A leucine on an exposed strand sits at the centre of this site on the target, a bacterial CpsD/CapB family tyrosine-protein kinase. The starting design, a 90-residue minibinder, pairs its first strand with that leucine's backbone and rests its second helix against it.

Target sequence: MFKRKEQNITTTAPIDLTTINEPTSVITEQIKTIRTNINFAATDKNLRTLMVTSAMMGEGKSTVSGNLAVEYAKEGMQVLLVDADLRRPTIHKTFGLENHKGLSSWLANQMDNVNDAIHPVIGNLFVMTSGPKPPNPVELLGSNKMTEFLTSATRKLDLVIVDAPPILPVTDSQLLANKVDGTVLVVRQG

Starting binder: DKDEKEKLLKNKKVVYIIVVFFEDDDDGKDVAKIVIKALQALLENVPKDSKIVLIFHYDFDDDDDKDQKKKKKEKRVKKAFDKIIKKVRK

Structure prediction before any mutation:
């Protein structure tokens, strides 16, 4: 008689910018350690683009990408955080931004000026929101226009951090992996 | 030869793979298996001549009670990663 509905546990809730709100917390120290390890690994390399992904959904990739972007910007770098999770975007909610135009709009040739999708948010930190959910996220992220966007952004900025969807459920991040200089794989943050 | 070294660095794609582990109080999962699958997927589209660097990041506290469990997970992931890298480099 009673039909049990399957609960959808996937959320697009805003992330906590702990590196701002709780600068002495364990999470903030973890983010600083991640930044230090990235810098050490890139000592003799020019790391201009960094993708952040996870194995599965709900493992905290957006928390790491947002806080890592803030931490690098605090160091004086000009940082662009790009919401490339076109399926379940969260970055615009975190920074209180409209998402009428974003990365999906630019990649689909629905914008004349890419700067309409890029927002200064905190000091040296800029955010490009995901845009409206497109019917073809894999095609857009795998496109030459995505490669050209990343290349162009690195000419104007010190670091581009790309918040990407989980690597195992979908192929989006597999295609992004060869367009970026490095990848942070986040595995369970709890 | 300096010019040759600079040419090699320009022509090689560097992929940094940083695995972040956090302590998980409901850990019935095999985190090492999930990490291995994610690394295999990430590396599938990377050119064979790209330089790949793996950095483990652990949520270590100074509590030694969990040190053996963390070391066991690290050893399994590192062993599997070395095997995967050998395959990719062929």
């Amino acid at each position: 008689m009673f039909k049990r509905k399957e609960q959808n546990i996937t959320t697009t809730a805003p992330i906590d910018l702990t590196t701002i709100n709780e600068p002495t917390s364990v999470i903030t120290e973890q983010i600083k350690t991640i930044r230090t390890n990235i810098n050490f690994a890139a000592t003799d390399k020019n790391l201009r683009t960094l993708m952040v992904t996870s194995a599965m959904m709900g493992e905290g990739k957006s928390t790491v990408s947002g806080n890592l972007a803030v931490e690098y910007a605090k160091e004086g770098m000009q940082v662009l955080l790009v919401d490339a999770d076109l399926r379940r975007p969260t970055i615009h909610k975190t920074f209180g931004l409209e998402n009428h135009k974003g990365l999906s709009s630019w990649l689909a040739n629905q914008m004349d000026n890419v700067n309409d999708a890029i927002h200064p948010v905190i000091g040296n930190l800029f955010v490009m929101t995901s845009g409206p959910k497109p019917p073809n996220p894999v095609e857009l992220l795998g496109s030459n226009k995505m490669t050209e966007f990343l290349t162009s952004a690195t000419r104007k900025l010190d670091l581009v951090i790309v918040d990407a969807p989980p690597i195992l459920p979908v192929t989006d991040s597999q295609l992004l992996a060869n367009k970026v200089d490095g990848t942070v794989l986040v595995v369970r943050q709890g | 030869d300096k010019d040759e070294k600079e040419k090699l660095l320009k022509n090689k794609k560097v992929v940094y793979i940083i695995v972040v582990f956090f302590e998980d109080d409901d850990d019935g999962k095999d985190v090492a298996k999930i990490v291995i699958k994610a690394l295999q997927a990430l590396l599938e589209n990377v050119p064979k001549d790209s330089k790949i660097v793996l950095i483990f990041h652990y949520d270590f506290d100074d509590d030694d009670d969990k040190d053996q469990k963390k070391k066991k997970k690290e050893k399994r992931v590192k062993k599997a990663f070395d095997k995967i890298i050998k395959k990719v480099r062929k």

All structures and outcomes here are computed, not measured, with each design judged at its predicted interface.

## Trial 1: L9M/V19A

The binder's Leu9, in the first helix, has no steady target contact, and its first-strand Val19 grazes target Leu185 and Val187. Would you expect L9M/V19A to loosen the binder's hold?

Result: No, the predicted hold is about the same, and the starting design stays. Ala19 forms backbone hydrogen bonds with both target residues, which needs no large side chain.

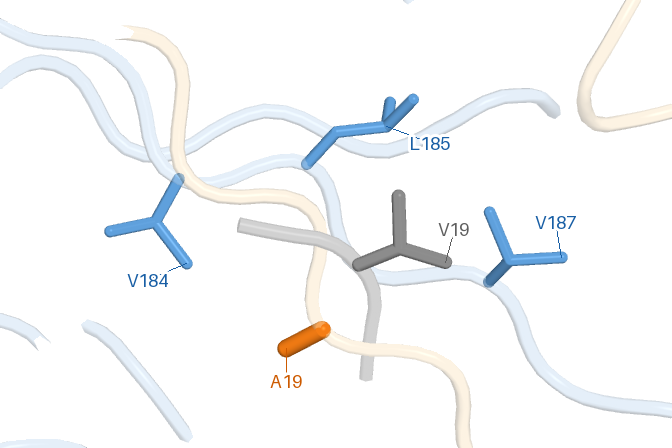
V19A beside target Val184, Leu185 and Val187, with the old side chain gray, the new one orange and target residues blue. Here and below, any dashes link polar atoms that lie close in one sampled model; some don't hold up in repeat predictions, and the text doesn't count them.

## Trial 2: D24N/K29Q

In the loop after the binder's first strand, Asp24 brushes target Gly190 and Lys29 has no lasting contact. Is predicted binding lower or higher after D24N/K29Q?

Result: Neither, and the pair is dropped. Asn24 rests against target Arg188 without evident benefit, while Gln29 stays unengaged.

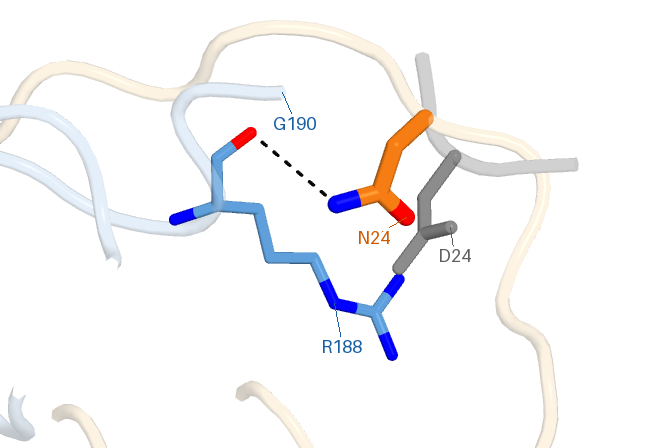
D24N with target Arg188 and Gly190.

## Trial 3: I18H/E44S

The binder's Ile18 pairs its backbone with target Thr183 and Leu185 and touches Val184. Its second-helix Glu44 skims target Gln174. What is the expected outcome of I18H/E44S?

Result: Probably unchanged binding, so neither is kept. His18 also reaches target Ile38, and Ser44 hydrogen-bonds to Gln174. The strand pairing survives, which may explain the tolerance.

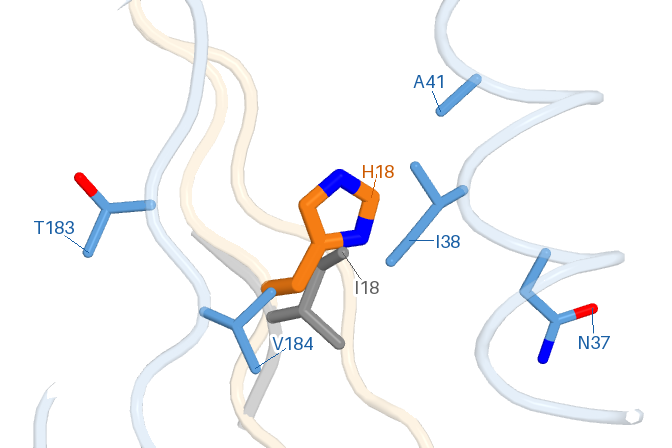
I18H near target Ile38, Thr183 and Val184.

## Trial 4: F21Y

Phe21, on the binder's first strand, only just reaches target Val187 and Arg188. Would you expect F21Y to loosen the hold?

Result: No, the modelled hold is essentially unchanged, and the starting design remains. Tyr21 merely grazes target Val187 and Gln189, so its added hydroxyl seems to find no use in this pose.

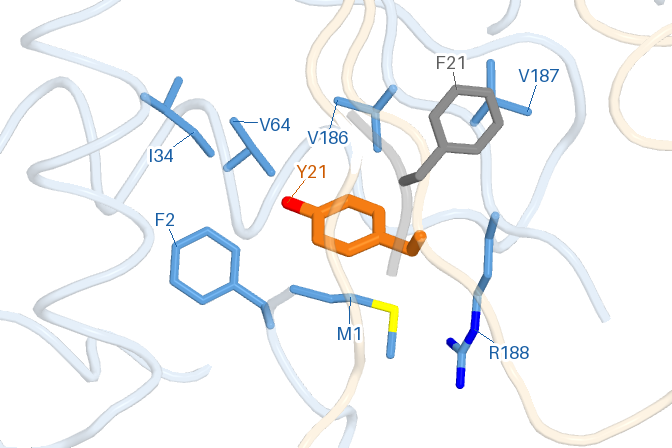
F21Y with target Ile34, Val64, Val186, Val187 and Arg188.

## Trial 5: V20I/I55R

The binder's Val20 touches target Ile34 and pairs with Leu185 and Val187, while its second-strand Ile55 lies against target Asn37. Is predicted binding lower or higher after V20I/I55R?

Result: Higher, making this the best design so far. Ile20 keeps those contacts and adds target Val184 and Val186, whereas Arg55 only brushes the target helix. Fuller hydrophobic packing is a plausible reason, though the mutations are not tested separately.

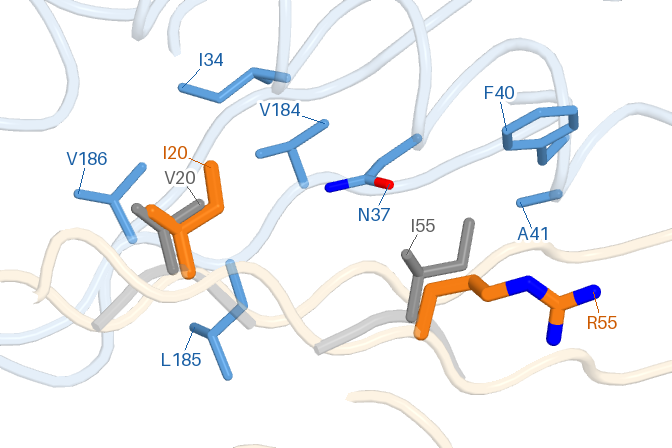
V20I/I55R among target Ile34, Asn37, Val184 and Val186.

## Trial 6: I18M/D25N

The binder's Ile18 now leans on target Ile38 and Ala41, and its loop residue Asp25 has no steady partner. What is the expected outcome of I18M/D25N?

Result: Probably unchanged binding, and the pair is set aside. Met18 meets target Asn37 and Ile38 with its backbone pairing intact, apparently an even trade. Asn25 hardly reaches target Gln189.

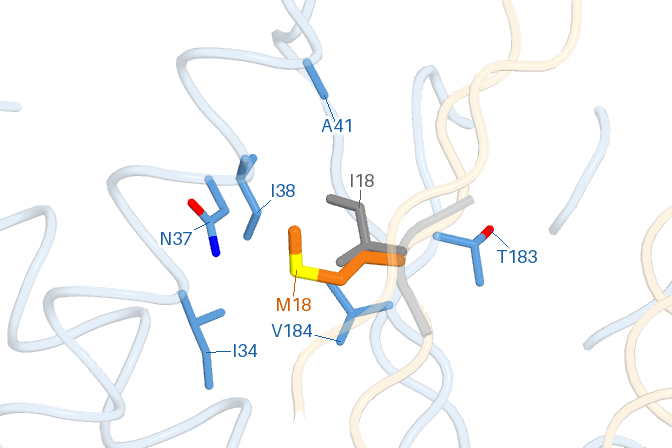
I18M beside target Asn37, Ile38 and Ala41.

## Trial 7: I18L/D25N

Again the binder starts with Ile18 against target Ile38 and Ala41, and with Asp25 free. Would you expect I18L/D25N to loosen the hold?

Result: No, the predicted hold is much the same, and neither is retained. Leu18 touches target Asn37, Ile38 and Val184, and Asn25 hydrogen-bonds to target Gln189. Every residue tried at position 18 preserves the backbone pairing, which may matter more than the side chain.

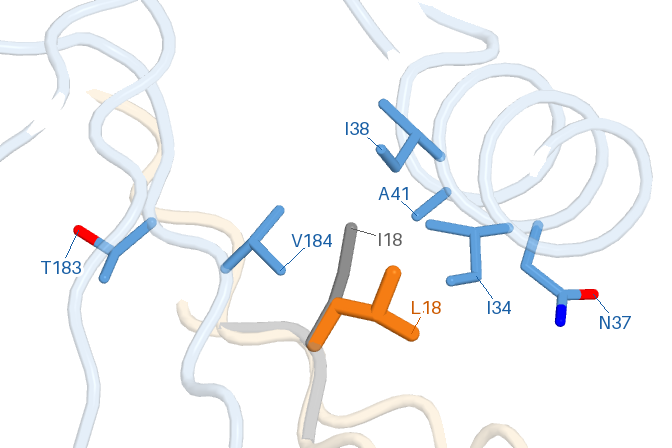
I18L beside target Asn37, Ile38 and Val184.

## Trial 8: A38F/A41S

On the binder's second helix, Ala38 sits against target Ala55 and Leu185, and Ala41 against target Ile167 and Gln174. Is predicted binding lower or higher after A38F/A41S?

Result: Far lower, and the pair is discarded. The binder cannot be placed reliably, so its new contacts are unknown. Phenylalanine may be too bulky for this close fit, or serine too polar beside Ile167.

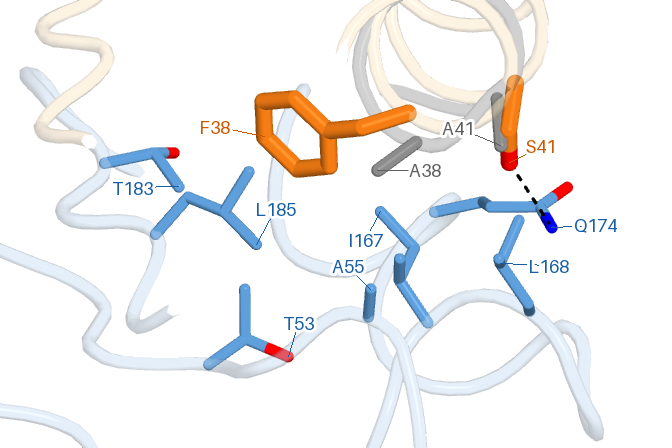
A38F/A41S with target Ala55, Ile167, Gln174 and Leu185.

## Trial 9: I17P/F21Y

On the binder's first strand, Ile17 lightly touches target Thr183, and Phe21 grazes target Val187. What is the expected outcome of I17P/F21Y?

Result: Probably improved binding, and both are carried forward. The pose shifts. Pro17 nestles against target Ala41, Ala42, Leu47 and Gly182, while Tyr21 meets target Ile34, Val64 and Val186, and both pair with the target strand. Binder Tyr16 moves over to target Ala177 and Val180.

The strand appears to slip by one residue, turning different side chains toward the hydrophobic groove beside the target helix. F21Y alone makes little difference in trial 4, so the proline or the combination may be responsible.

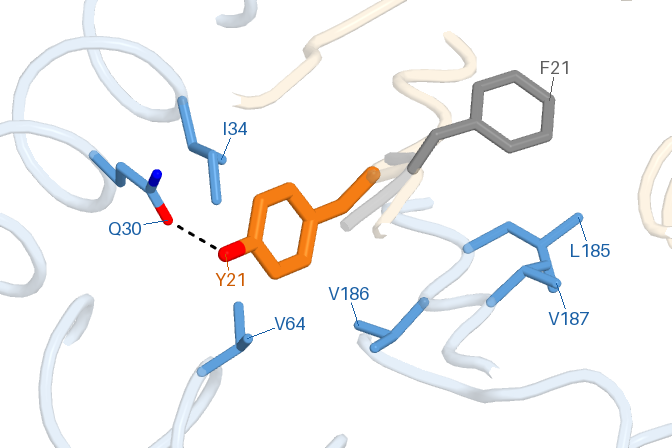
F21Y among target Ile34, Val64, Leu185, Val186 and Val187.

## Trial 10: L42R

Leu42, on the binder's second helix, presses against target Ile167 and Thr183. Would you expect L42R to loosen the hold?

Result: Yes, the predicted hold loosens greatly, so Leu42 stays. No dependable pose emerges. A long, charged side chain probably cannot settle where leucine covers a largely nonpolar patch.

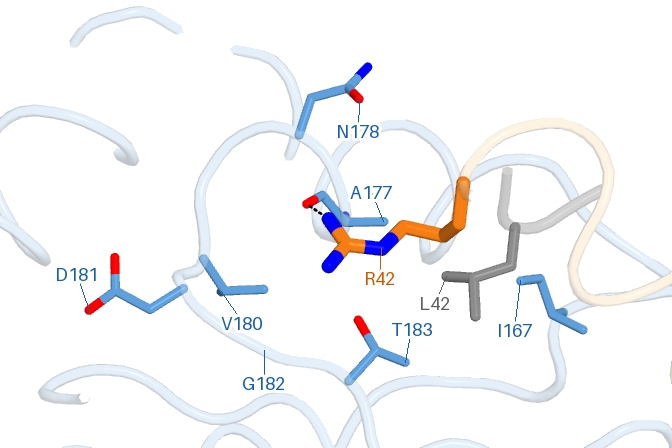
L42R with target Ile167, Ala177 and Thr183.

## Trial 11: D27E/F56I

The binder's loop residue Asp27 skims target Gln189, and its second-strand Phe56 skims target Asn37. Is predicted binding lower or higher after D27E/F56I?

Result: Neither, and the best design so far stands. Neither new residue keeps a steady target contact, suggesting that both positions are peripheral.

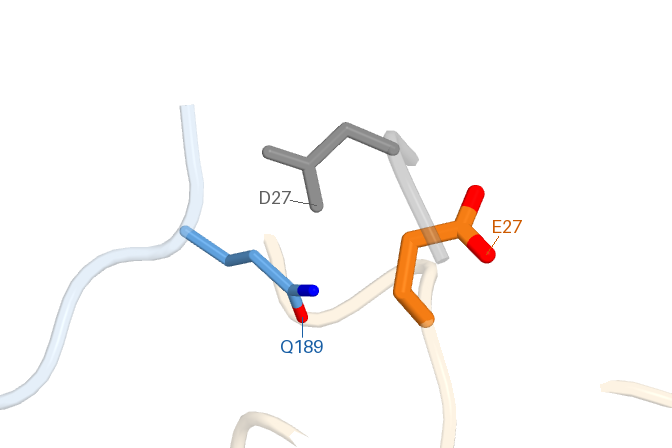
D27E near target Gln189, with the old binder laid onto the new pose.

## Trial 12: N45S

Asn45, on the binder's second helix, touches target Gln174 and bonds through its backbone to target Asn178. What is the expected outcome of N45S?

Result: Probably unchanged binding, so Asn45 remains. Ser45 preserves both contacts and adds a hydrogen bond to Gln174's backbone. Either small polar residue seems adequate.

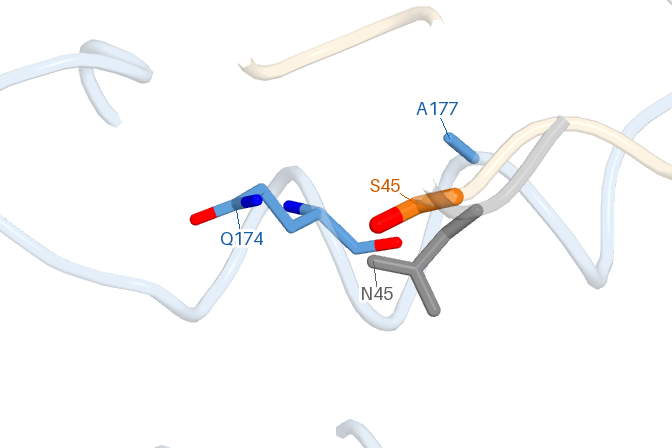
N45S beside target Gln174 and Ala177.

## Trial 13: E23P

Just past the binder's first strand, Glu23 forms a salt bridge with target Arg188 and a backbone hydrogen bond with target Val187. Would you expect E23P to loosen the hold?

Result: No, it tightens the predicted hold and is kept. Pro23 gives up those bonds but lies against target Val186 and Arg188. Binder Asp24 takes over the salt bridge, and binder Phe22 gains contact with Val187. Proline's rigid ring may steady the loop and position its neighbours.

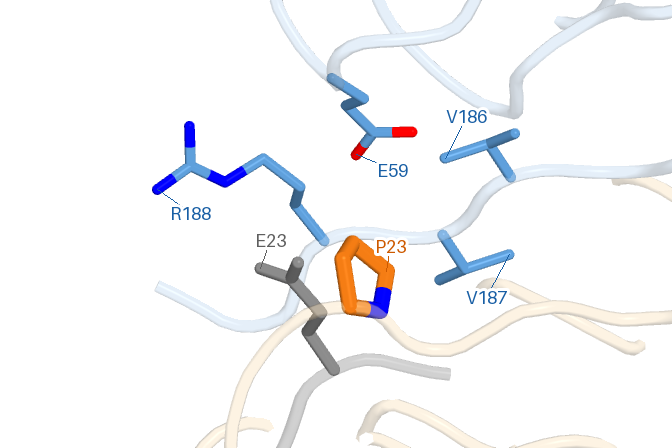
E23P with target Val186, Val187 and Arg188.

## Trial 14: P17R/D61I

The binder's Pro17 fits against target Ala41, Leu47 and Gly182 and pairs with Thr183. Its loop residue Asp61 has no regular contact. Is predicted binding lower or higher after P17R/D61I?

Result: Much lower, and both are rejected. Arg17 still pairs with the target strand and bonds to target Ile38's backbone, but leaves Leu47 and Gly182. Binder Val19 loses its packing against target Asn37 and Ile38. Arginine likely disrupts the groove, although Ile61, still without a contact, could contribute.

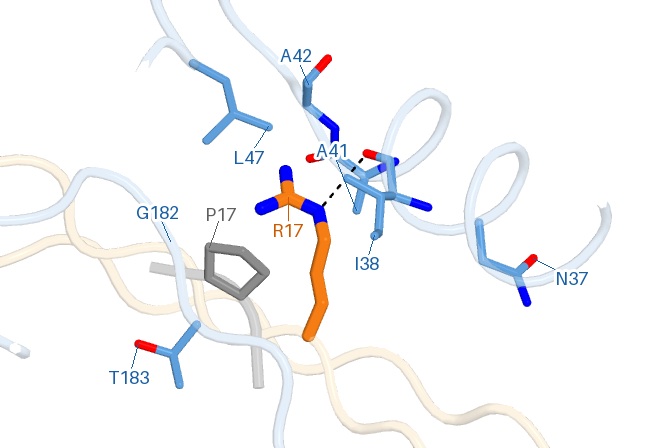
P17R near target Ile38, Ala41, Leu47 and Thr183, with the old binder overlaid on the new pose.

## Trial 15: V15M/K29R

The binder's first-strand Val15 brushes target Ala41, Ala42 and Asp181, and its loop residue Lys29 brushes target Gln189. What is the expected outcome of V15M/K29R?

Result: Probably unchanged binding, so neither is adopted. Met15 makes only glancing contacts. Arg29 hydrogen-bonds to the backbone of target Arg188 and Gln189, where competing water may limit the benefit.

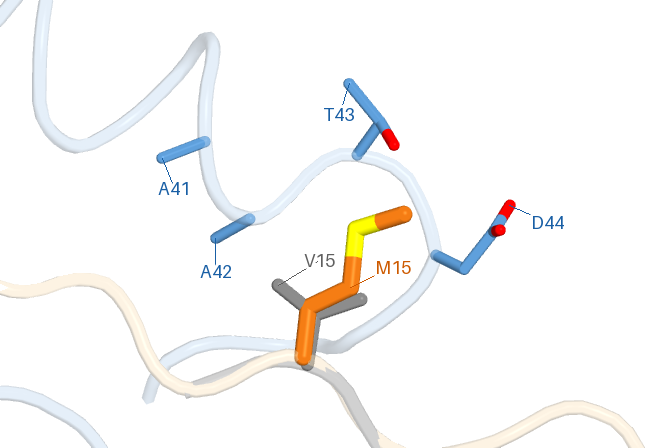
V15M beside target Ala41, Ala42, Thr43 and Asp44.

## Trial 16: D26Q/D59S

In the binder's loops, Asp26 rests on target Gln189 and Asp59 grazes target Gln30. Would you expect D26Q/D59S to loosen the hold?

Result: No, the computed hold is about the same, and both aspartates stay. Gln26 only skims target Val187 and Gln189, while Ser59 settles against Gln30, so the changes may offset each other.

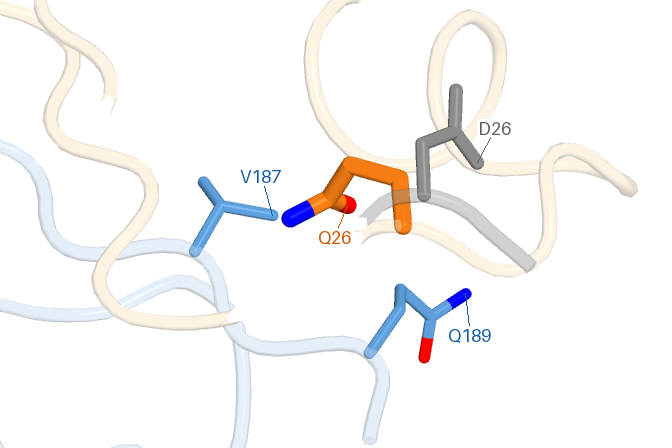
D26Q with target Val187 and Gln189.

## Trial 17: I20F/Y58H

In the shifted pose, the binder's Ile20 only grazes target Leu185 and Val187. Its second-strand Tyr58 just reaches target Gln30. Is predicted binding lower or higher after I20F/Y58H?

Result: Far lower, and the pair is dropped. Phe20 brushes Leu185, His58 has no steady contact, and binder Asp24 loses its salt bridge to target Arg188. These contacts do not readily explain so large a drop.

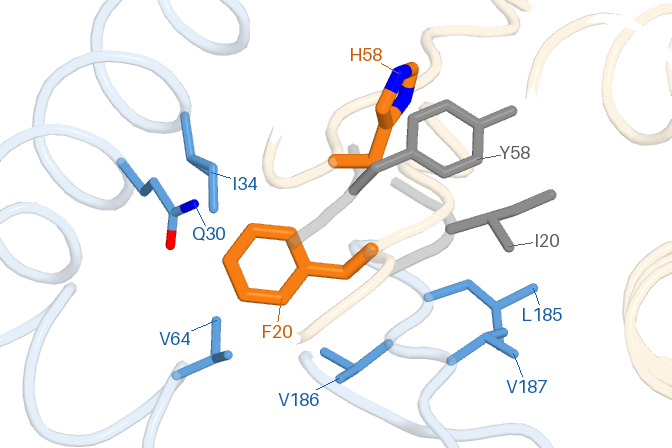
I20F/Y58H near target Gln30, Leu185 and Val187, with the old binder superimposed on the new pose.

## Trial 18: Y16H/L43V

The binder's first-strand Tyr16 lies along target Val180, Asp181 and Gly182 and hydrogen-bonds to Thr183 and the backbone of Ala177. Its second-helix Leu43 has no steady contact. What is the expected outcome of Y16H/L43V?

Result: Probably improved binding, and both are kept. His16 retains the packing and the Thr183 bond, exchanging the Ala177 bond for bonds to the backbone of Val180 and Asp181. The smaller polar ring may suit this target loop, though an indirect effect of Val43, which stays off the interface, cannot be excluded.

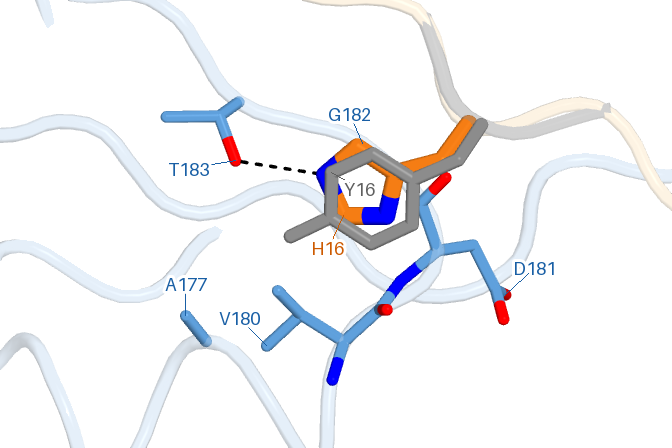
Y16H among target Ala177, Val180, Asp181, Gly182 and Thr183.

## The overall best design

The best design carries Y16H/I17P/V20I/F21Y/E23P/L43V/I55R. It is predicted to bind far better than the start, and its interface is modelled with confidence.

Final binder: DKDEKEKLLKNKKVVHPIVIYFPDDDDGKDVAKIVIKALQALVENVPKDSKIVLRFHYDFDDDDDKDQKKKKKEKRVKKAFDKIIKKVRK

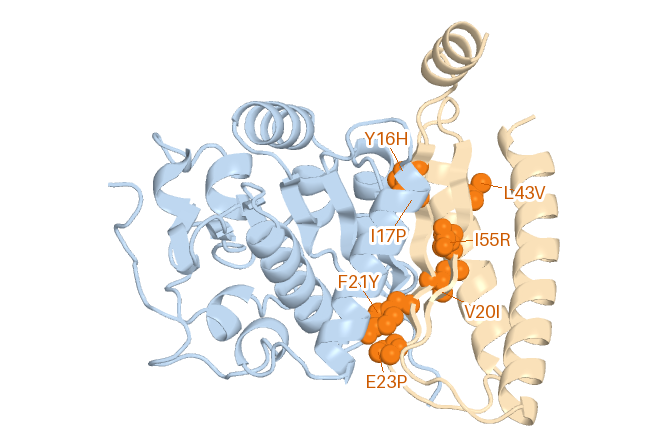
The whole final complex, with the target pale blue, the binder pale orange and side chains that differ from the start as orange spheres.

## What this target wants

The predictions favor a binder strand whose backbone pairs with target Thr183, Leu185 and Val187. Largely nonpolar side chains fill the adjoining groove: binder Pro17 by target Ala41 and Leu47, Val19 by target Ile38, and the aromatic Tyr21 by target Ile34, Val64 and Val186. At one end, a hydrogen-bonding ring such as binder His16 suits the target loop around Asp181. At the other, a rigid binder Pro23 meets target Val186, with polar Asp24 beside target Arg188 and Gln189.

On the binder's second helix, the predictions favor small Ala38 and Ala41 and hydrophobic Leu42 over target Leu185 and Ile167. Polar residues line the edges, with binder Asn45 at target Gln174 and binder His57 at target Gln30.

The predictions argue against arginine at binder position 42, and against A38F/A41S, P17R/D61I and I20F/Y58H, pairs that each add bulk or charge in or beside the closely packed centre. Extra hydrogen bonds at the rim generally bring little predicted gain.